User: The target is a plasmid-derived single-stranded DNA-binding protein from Dyadobacter, and the starting binder is an antibody Fv with a heavy chain (HC) and a light chain (LC).
Target: MQNLTIIGNLGDDAKQVDLKDWKPFLAFSVACTRKNKAGESLTQWYNCRTSNLALLEHLTKGKKLHISGRPDFSTFTDKDGEAKVSVNISVDRIDLI
Starting binder: VH: EVQLVESGGGLVQPGGSLRLSCAASGYTFTDYPIHWVRQAPGKGLEWIGGINLKADRIIFSPKFKGRFTISADTSKNTAYLQMNSLRAEDTAVYYCAREESGGSLAYWGQGTLVTVSS VL: DIQMTQSPSSLSASVGDRVTITCRASSSVYLLDVHWYQQKPGKAPKLLIYSFNNLASGVPSRFSGSRSGTDFTLTISSLQPEDFATYYCQQSLFGVTFGQGTKVEIK

Here is the predicted structure of the unmutated complex.
Amino acid sequence: MQNLTIIGNLGDDAKQVDLKDWKPFLAFSVACTRKNKAGESLTQWYNCRTSNLALLEHLTKGKKLHISGRPDFSTFTDKDGEAKVSVNISVDRIDLI
Amino acid sequence: EVQLVESGGGLVQPGGSLRLSCAASGYTFTDYPIHWVRQAPGKGLEWIGGINLKADRIIFSPKFKGRFTISADTSKNTAYLQMNSLRAEDTAVYYCAREESGGSLAYWGQGTLVTVSS
Amino acid sequence: DIQMTQSPSSLSASVGDRVTITCRASSSVYLLDVHWYQQKPGKAPKLLIYSFNNLASGVPSRFSGSRSGTDFTLTISSLQPEDFATYYCQQSLFGVTFGQGTKVEIK
């Protein structure tokens, strides 16, 4: 069993995905921000999805969320040629705070 | 051989109604979603909506919800686009297209022209 | 709804030129995927590229696709006479949205 728990803020309004196997779900991104020793903000983005469609009107830009779910990690190369990790969460529990 | 053939286009007055047909052959009709896409003269492609019989779902572009409806008759392997309260801006070539796994539209009909003019 | 913005709207090129068309999505949702179509006057669109970098059956290898974030790119490595057409990108995650099209004309 793998589980990831985060607290962060929605980057934009959640959107309903309809055509991924025609199984509807909500997709959204969550930012978790911390400061390093130099006082600079560091932001980690998490790509989240939930089958709870009733949340669509509640998952709006900037909302603070407590999320737990099953993580999936993939790699990609950004536009500068640097390897990056995409952190994806299939949400099991979500609380608006 | 997969084929889609649209029919039912023609001249209609503003405020009128028209039903377009998309007759499908060469595959199991209920296994693949059908989408309706239109193209006004000299303009780009515009998605109207789609039907997936296996998932028992119909979806629409928000622009067309309420005026247009989509249905299918599995005994005839045919999808339909019912268009009501037609306006001049609905003048276009109307295509049906079959969705493949992954959401691409690999098979298209030839299109049928709808002209809305007084 | 998601917008797909193509650039350029039109271009003029000569046979043998390398042509690049960009499609930018208004959303950064990680599942976003893009397909590319070619359309000639009076014809239905033809699928060229699916899932941003896969050639459709029968499409010449001079066509290729790539992705960087929300930017998707169609490239024709050496333009041929039959490639003068209008090109559309399409996303299929949030309903279906097409870009506004890019017309490739002979110079």
All structures and outcomes here are computed, not measured, so any effect on binding is a prediction. Residues are numbered sequentially along each chain. The first mutant combines HC G50M and HC I51V, both in CDR-H2. How does it compare with the starting design as the template?

Expert: It ranks far worse, so the template stays as it is. In the template, G50 and I51 only graze the target's W22. With both changes, the model settles on no reliable placement for either residue. M is much larger than G and may crowd W22, but the pair can't be separated here.

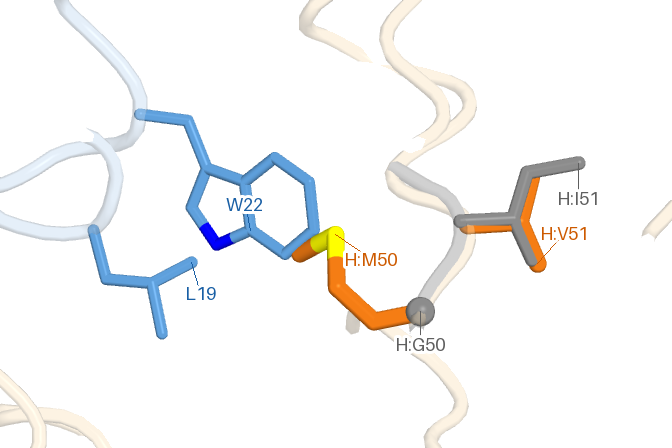
HC G50M and I51V near the target's L19 and W22, with old side chains in gray, new ones in orange and target residues in blue. Each close-up shows one of several predicted models, with close polar atoms joined by dashes; the text follows the consensus of the predictions, so the two can differ.

User: Next is HC E99V, in CDR-H3. E99 hydrogen-bonds to the target's W22 and lies against it. What happens with V there?

Expert: This mutant is a better predicted binder, and V99 joins the template. The contacts don't explain why. V99 has no steady contact with the target, and HC R57 loses both its salt bridge with the target's D18 and its hydrogen bond to D18's backbone. The one gain is LC L93 packing against the target's K20. Perhaps removing a negative charge from beside an aromatic ring is worth more than the lost bonds.

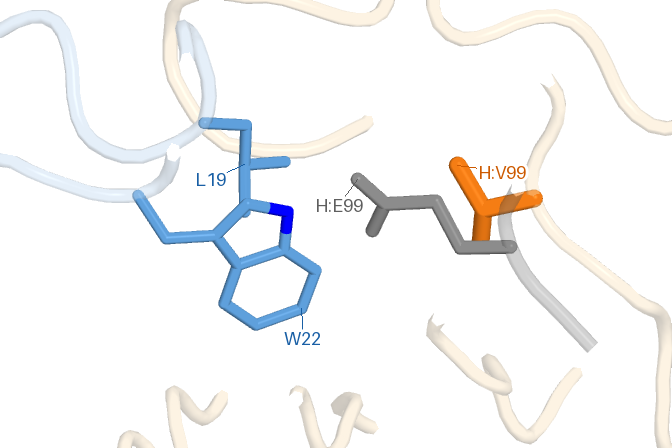
HC E99V beside the target's L19 and W22.

User: From that template, take HC R57K in CDR-H2 with LC S92G and LC L93Y in CDR-L3. How does the trio fare?

Expert: It ranks far worse and is dropped. In the template, R57's side chain now hydrogen-bonds to the backbone of the target's W22 and rests on P24. L93 pairs backbone to backbone with the target's D18 and L19 and packs on K20, while S92 just grazes L19. None of the three replacements is placed with confidence. Y is bulkier than L and may disturb that pairing, but any of the changes could be responsible.

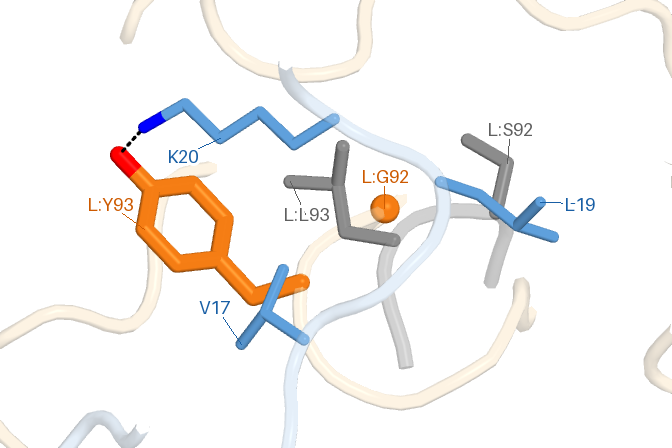
LC S92G and L93Y near the target's V17, L19 and K20.

User: Now two small changes in CDR-L1, LC S27T and LC S28T. Both residues keep a hydroxyl. Does the target notice?

Expert: It seems to: the mutant is inferior by the score, and the template is kept. S27 hydrogen-bonds to the target's D12, and so does S28, through its backbone. Both bonds disappear. T27 is left without a steady contact, and T28 only brushes the target's S29. As the hydroxyls remain, the added bulk of T is the likelier cause.

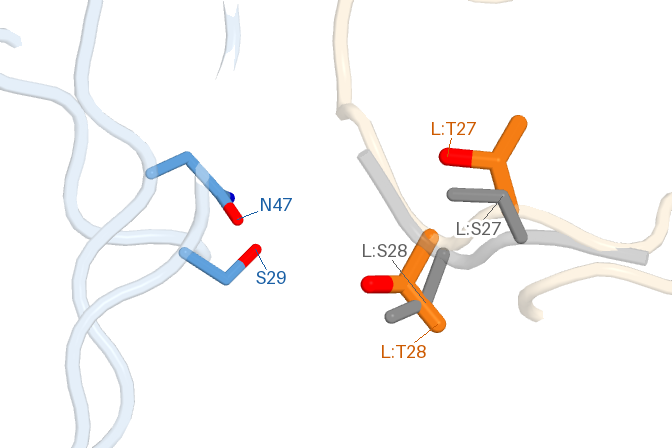
LC S27T and S28T near the target's S29 and N47.

User: What about HC T30S in CDR-H1 with HC V99E and HC G102D in CDR-H3? That puts E back at position 99.

Expert: This one is a poorer predicted binder, so V99 stays. E99 recovers its hydrogen bond to the target's W22, and R57 recovers its salt bridge with D18, yet the ranking still drops. Positions 30 and 102 have no steady contact before or after. The result agrees with the earlier preference for V99, perhaps again because of charge beside W22, though three changes are mixed here.

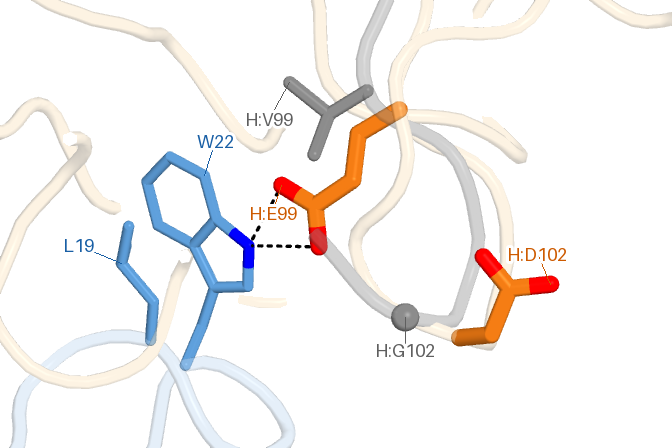
HC V99E and G102D near the target's L19 and W22.

User: HC R57K was tested in company before. What does it do alone?

Expert: Alone, it ranks far worse, and R57 is retained. The template's R57 hydrogen-bonds through its side chain to the backbone of W22 and packs on P24, both on the target. K57 gets no dependable pose. K carries the same positive charge, so charge by itself is apparently not enough; the larger, flatter head group of R may matter.

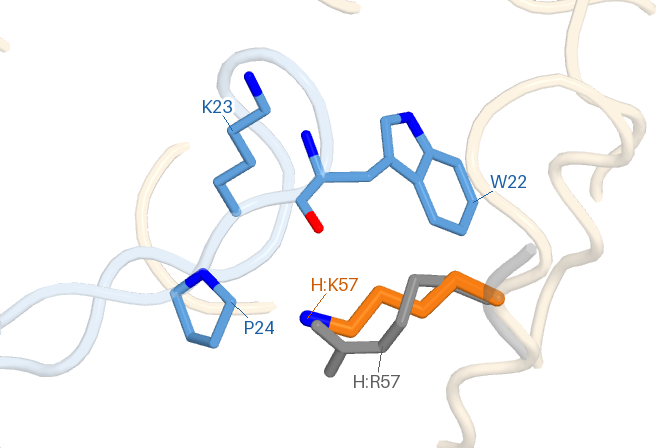
HC R57K near the target's W22, K23 and P24.

User: And LC S28T without its neighbor's change?

Expert: Also far worse by the score, so S28 remains. Its backbone hydrogen bond to the target's D12 is the contact at stake, and the model can't place T28 reliably. The extra methyl group may disturb a tight spot. Oddly, the drop is larger than when S27T came along, and the contacts don't account for that.

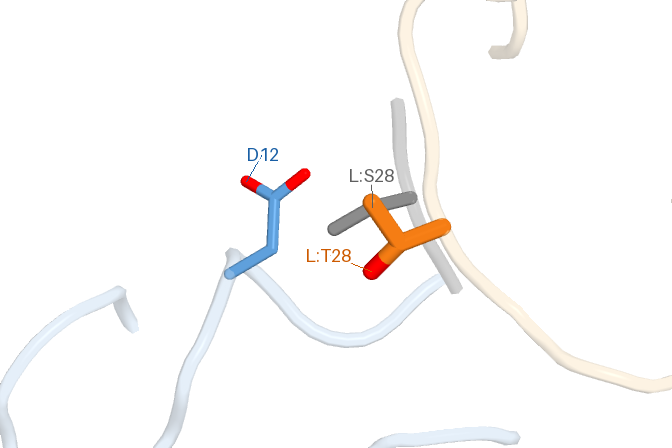
LC S28T near the target's D12.

User: Next, LC Y30R in CDR-L1 and LC F94Y in CDR-L3. One swaps an aromatic ring for a charge; the other adds a hydroxyl to a ring. What is the result?

Expert: The mutant ranks far worse, and neither change is carried forward. In the template, Y30 packs against the target's A27, F28, N47 and C48, and its side chain hydrogen-bonds to C48's backbone. F94 covers the target's K15 and V17. Both replacements lack a trustworthy pose. A charged R is probably a poor stand-in for an aromatic ring in such a contact, though the share due to F94Y is unknown.

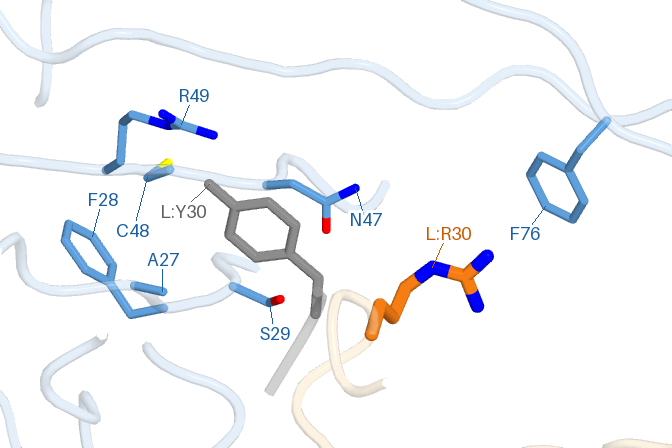
LC Y30R among the target's A27, F28, S29, N47, C48, R49 and F76.

User: Try a smaller residue at 28: LC S28A, together with LC G95R in CDR-L3.

Expert: That pair is much inferior by the score, and the template is unchanged. S28 offers its backbone hydrogen bond to the target's D12, and G95 lightly touches D18 and L19. Neither new residue is confidently positioned. R is far bulkier than G and may not fit so close to the target, but S28A could contribute too.

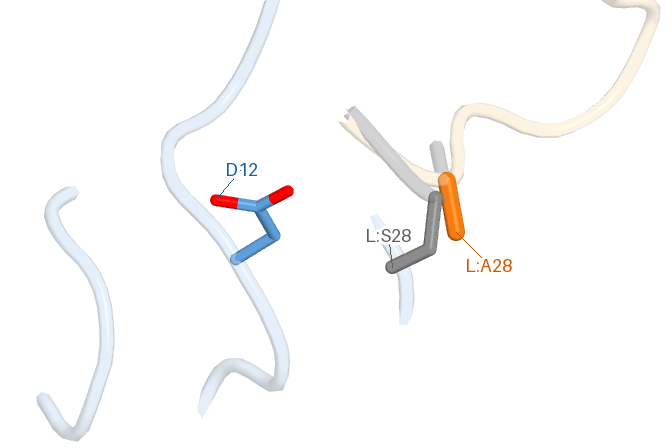
LC S28A near the target's D12.

User: Back to CDR-H2, with HC G50S and HC R57S. Can small polar residues serve at both positions?

Expert: Not according to the model, which ranks this mutant far worse; G50 and R57 stay. S57 is too short and uncharged to replace R57, which bonds to the backbone of the target's W22 and packs on P24. G50 has only a slight touch on W22, and its part in the loss can't be isolated. Neither S has a credible pose.

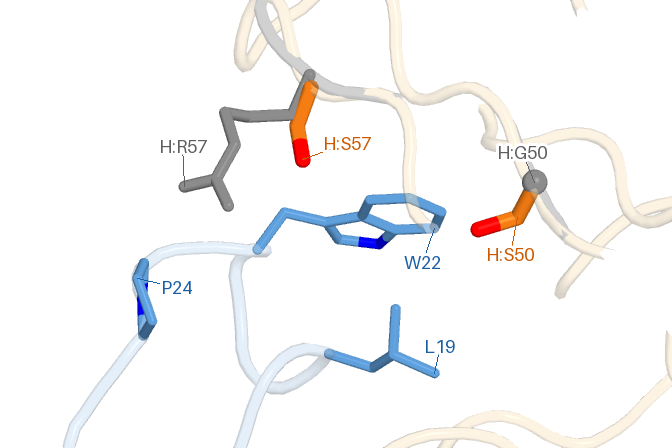
HC G50S and R57S near the target's L19, W22 and P24.

User: Then HC P33D in CDR-H1 with HC G50I in CDR-H2. Both positions face the target's W22.

Expert: It is a far poorer predicted binder, and the template holds. P33 packs on W22, whereas G50 merely skims it. With D33 and I50, the model finds no convincing arrangement. Putting a charged D in place of a nonpolar P against an aromatic ring is a plausible problem, and a bulky I at 50 is another.

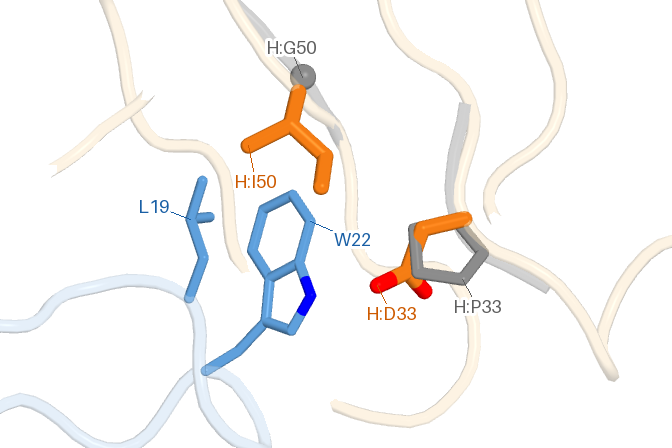
HC P33D and G50I near the target's L19 and W22.

User: Consider HC L53I in CDR-H2 and LC S92N in CDR-L3. L53 has no steady contact, and S92 barely reaches the target's L19. Are these changes harmless?

Expert: No, the mutant ranks far worse and is set aside. I53 still makes no steady contact, and N92 only skims the target's L19 and K20. HC W47 and HC I59 even gain packing on L19. Against that, LC L93 loses its backbone pairing with L19. N is larger than S and may have disturbed the neighboring backbone, but that is a guess.

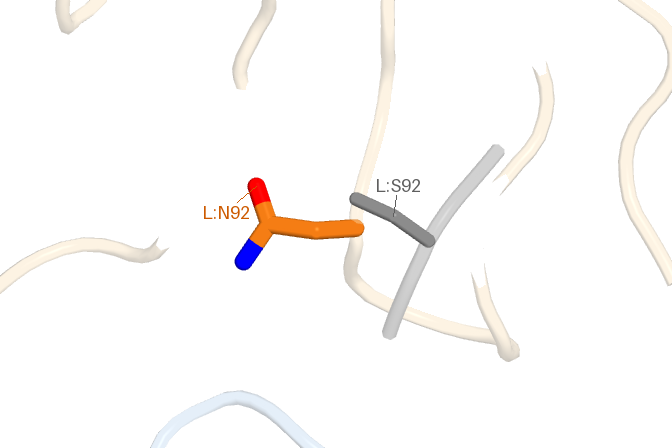
LC S92N, with no target residue close enough to be drawn.

User: Now HC N52S and HC I59L, both in CDR-H2. N52 packs on the target's W22, and I59 on D18 and W22.

Expert: This mutant ranks better, so S52 and L59 enter the template. S52 still packs on W22, while L59 keeps its contacts and adds the target's L19. Elsewhere, HC A55 now packs on W22, LC S28 gains a hydrogen bond to D12, and LC L93 packs on L19. L and I are equally greasy but differ in shape, so L may simply reach L19 better. The two changes aren't separated.

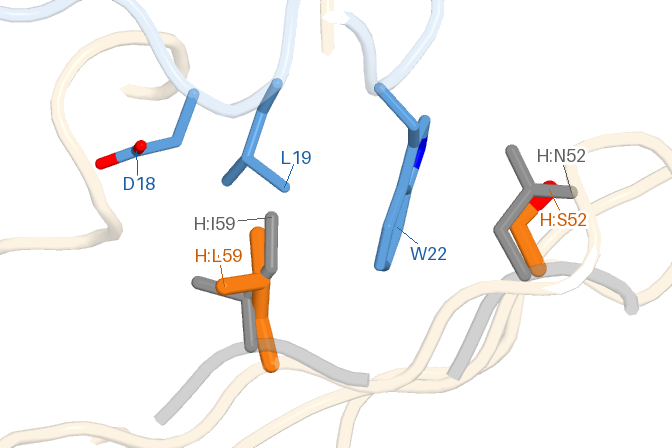
HC N52S and I59L near the target's D18, L19 and W22.

User: On that template, try HC A55I in CDR-H2, HC G102Y in CDR-H3 and LC L31M in CDR-L1.

Expert: The trio is far inferior by the score, and all three changes are discarded. A55 packs on the target's W22, L31 packs on F25, and G102 has no steady contact. None of the new residues gets a reliable pose. I is bulkier than A and could crowd W22, but the blame can't be assigned among three changes.

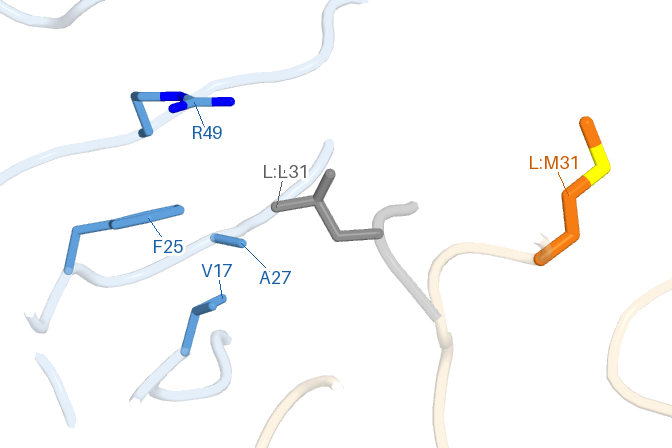
LC L31M near the target's V17, F25, A27 and R49.

User: Does LC L31M behave differently with two other CDR-L1 changes, LC V29N and LC Y30F?

Expert: Yes, this mutant is a better predicted binder, and all three changes are kept. M31 reaches the target's V17, K20, F25 and A27, where L31 touched only F25; its long, flexible side chain may help. N29 gives up V29's packing on K15 and A27 but hydrogen-bonds to A27's backbone. F30 keeps all of Y30's packing and loses the bond to C48's backbone. There are other costs: HC H35 loses L19, LC I2 loses K15, and S28 loses its backbone bond to D12. No single change can claim the gain.

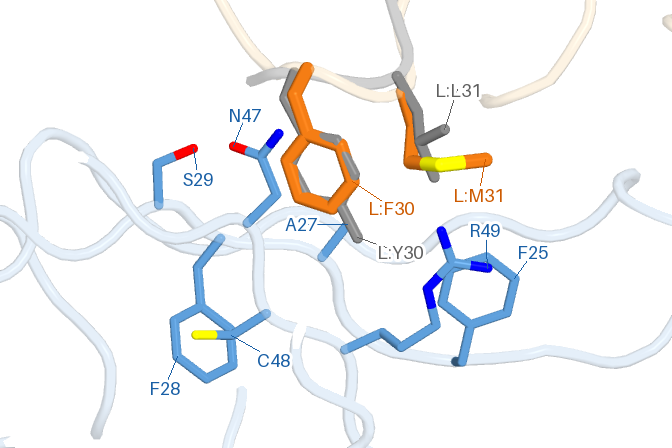
LC Y30F and L31M among the target's F25, A27, F28, S29, N47, C48 and R49.

User: Where does that leave the best design, and what does this target want from a binder?

Expert: The last mutant is the best overall and ranks far better than the start. It carries HC N52S, I59L and E99V, and LC V29N, Y30F and L31M.
Final binder: VH: EVQLVESGGGLVQPGGSLRLSCAASGYTFTDYPIHWVRQAPGKGLEWIGGISLKADRILFSPKFKGRFTISADTSKNTAYLQMNSLRAEDTAVYYCARVESGGSLAYWGQGTLVTVSS VL: DIQMTQSPSSLSASVGDRVTITCRASSSNFMLDVHWYQQKPGKAPKLLIYSFNNLASGVPSRFSGSRSGTDFTLTISSLQPEDFATYYCQQSLFGVTFGQGTKVEIK

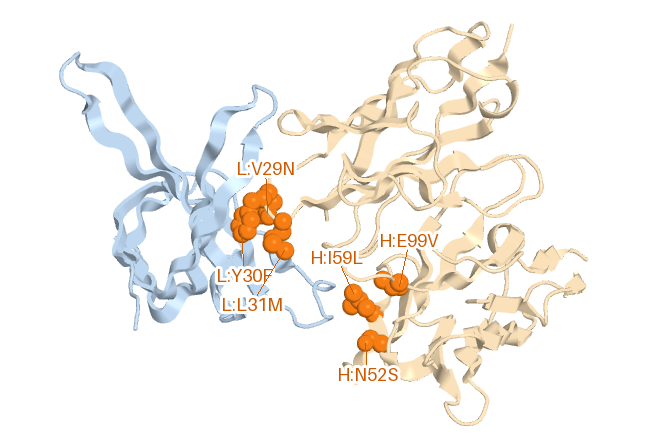
The whole final complex, with the target in pale blue, the binder in pale orange and the changed side chains as orange spheres.

The heavy chain gathers around the target's W22. There the predictions favor P33, H35, a small S52 and A55, and R57, with L59 reaching D18 and L19. Keep R at 57: K fails even alone, and S fails in company. Leave G at 50, since M, S and I all rank far worse, though always alongside another change. At 99, V is favored over E, even though E makes more contacts.

The light chain covers a strand surface. The predictions favor an aromatic, uncharged residue at 30 against A27, F28, N47 and C48, and F at 94 over K15, Q16 and V17. M31 suits the greasy patch around V17, F25 and A27, but only in the right company, since it also appears in a mutant that fails. N29 adds a bond to A27's backbone. L93 should keep its backbone pairing with D18 and L19, so be wary of changes at 92 and 93. S28 is best left alone: T fails by itself, and A fails beside G95R.

Above all, avoid bulk where G sits close to the target and charge against W22, with R57 the exception. Contact counts alone are a poor guide: E99V loses bonds and still ranks better.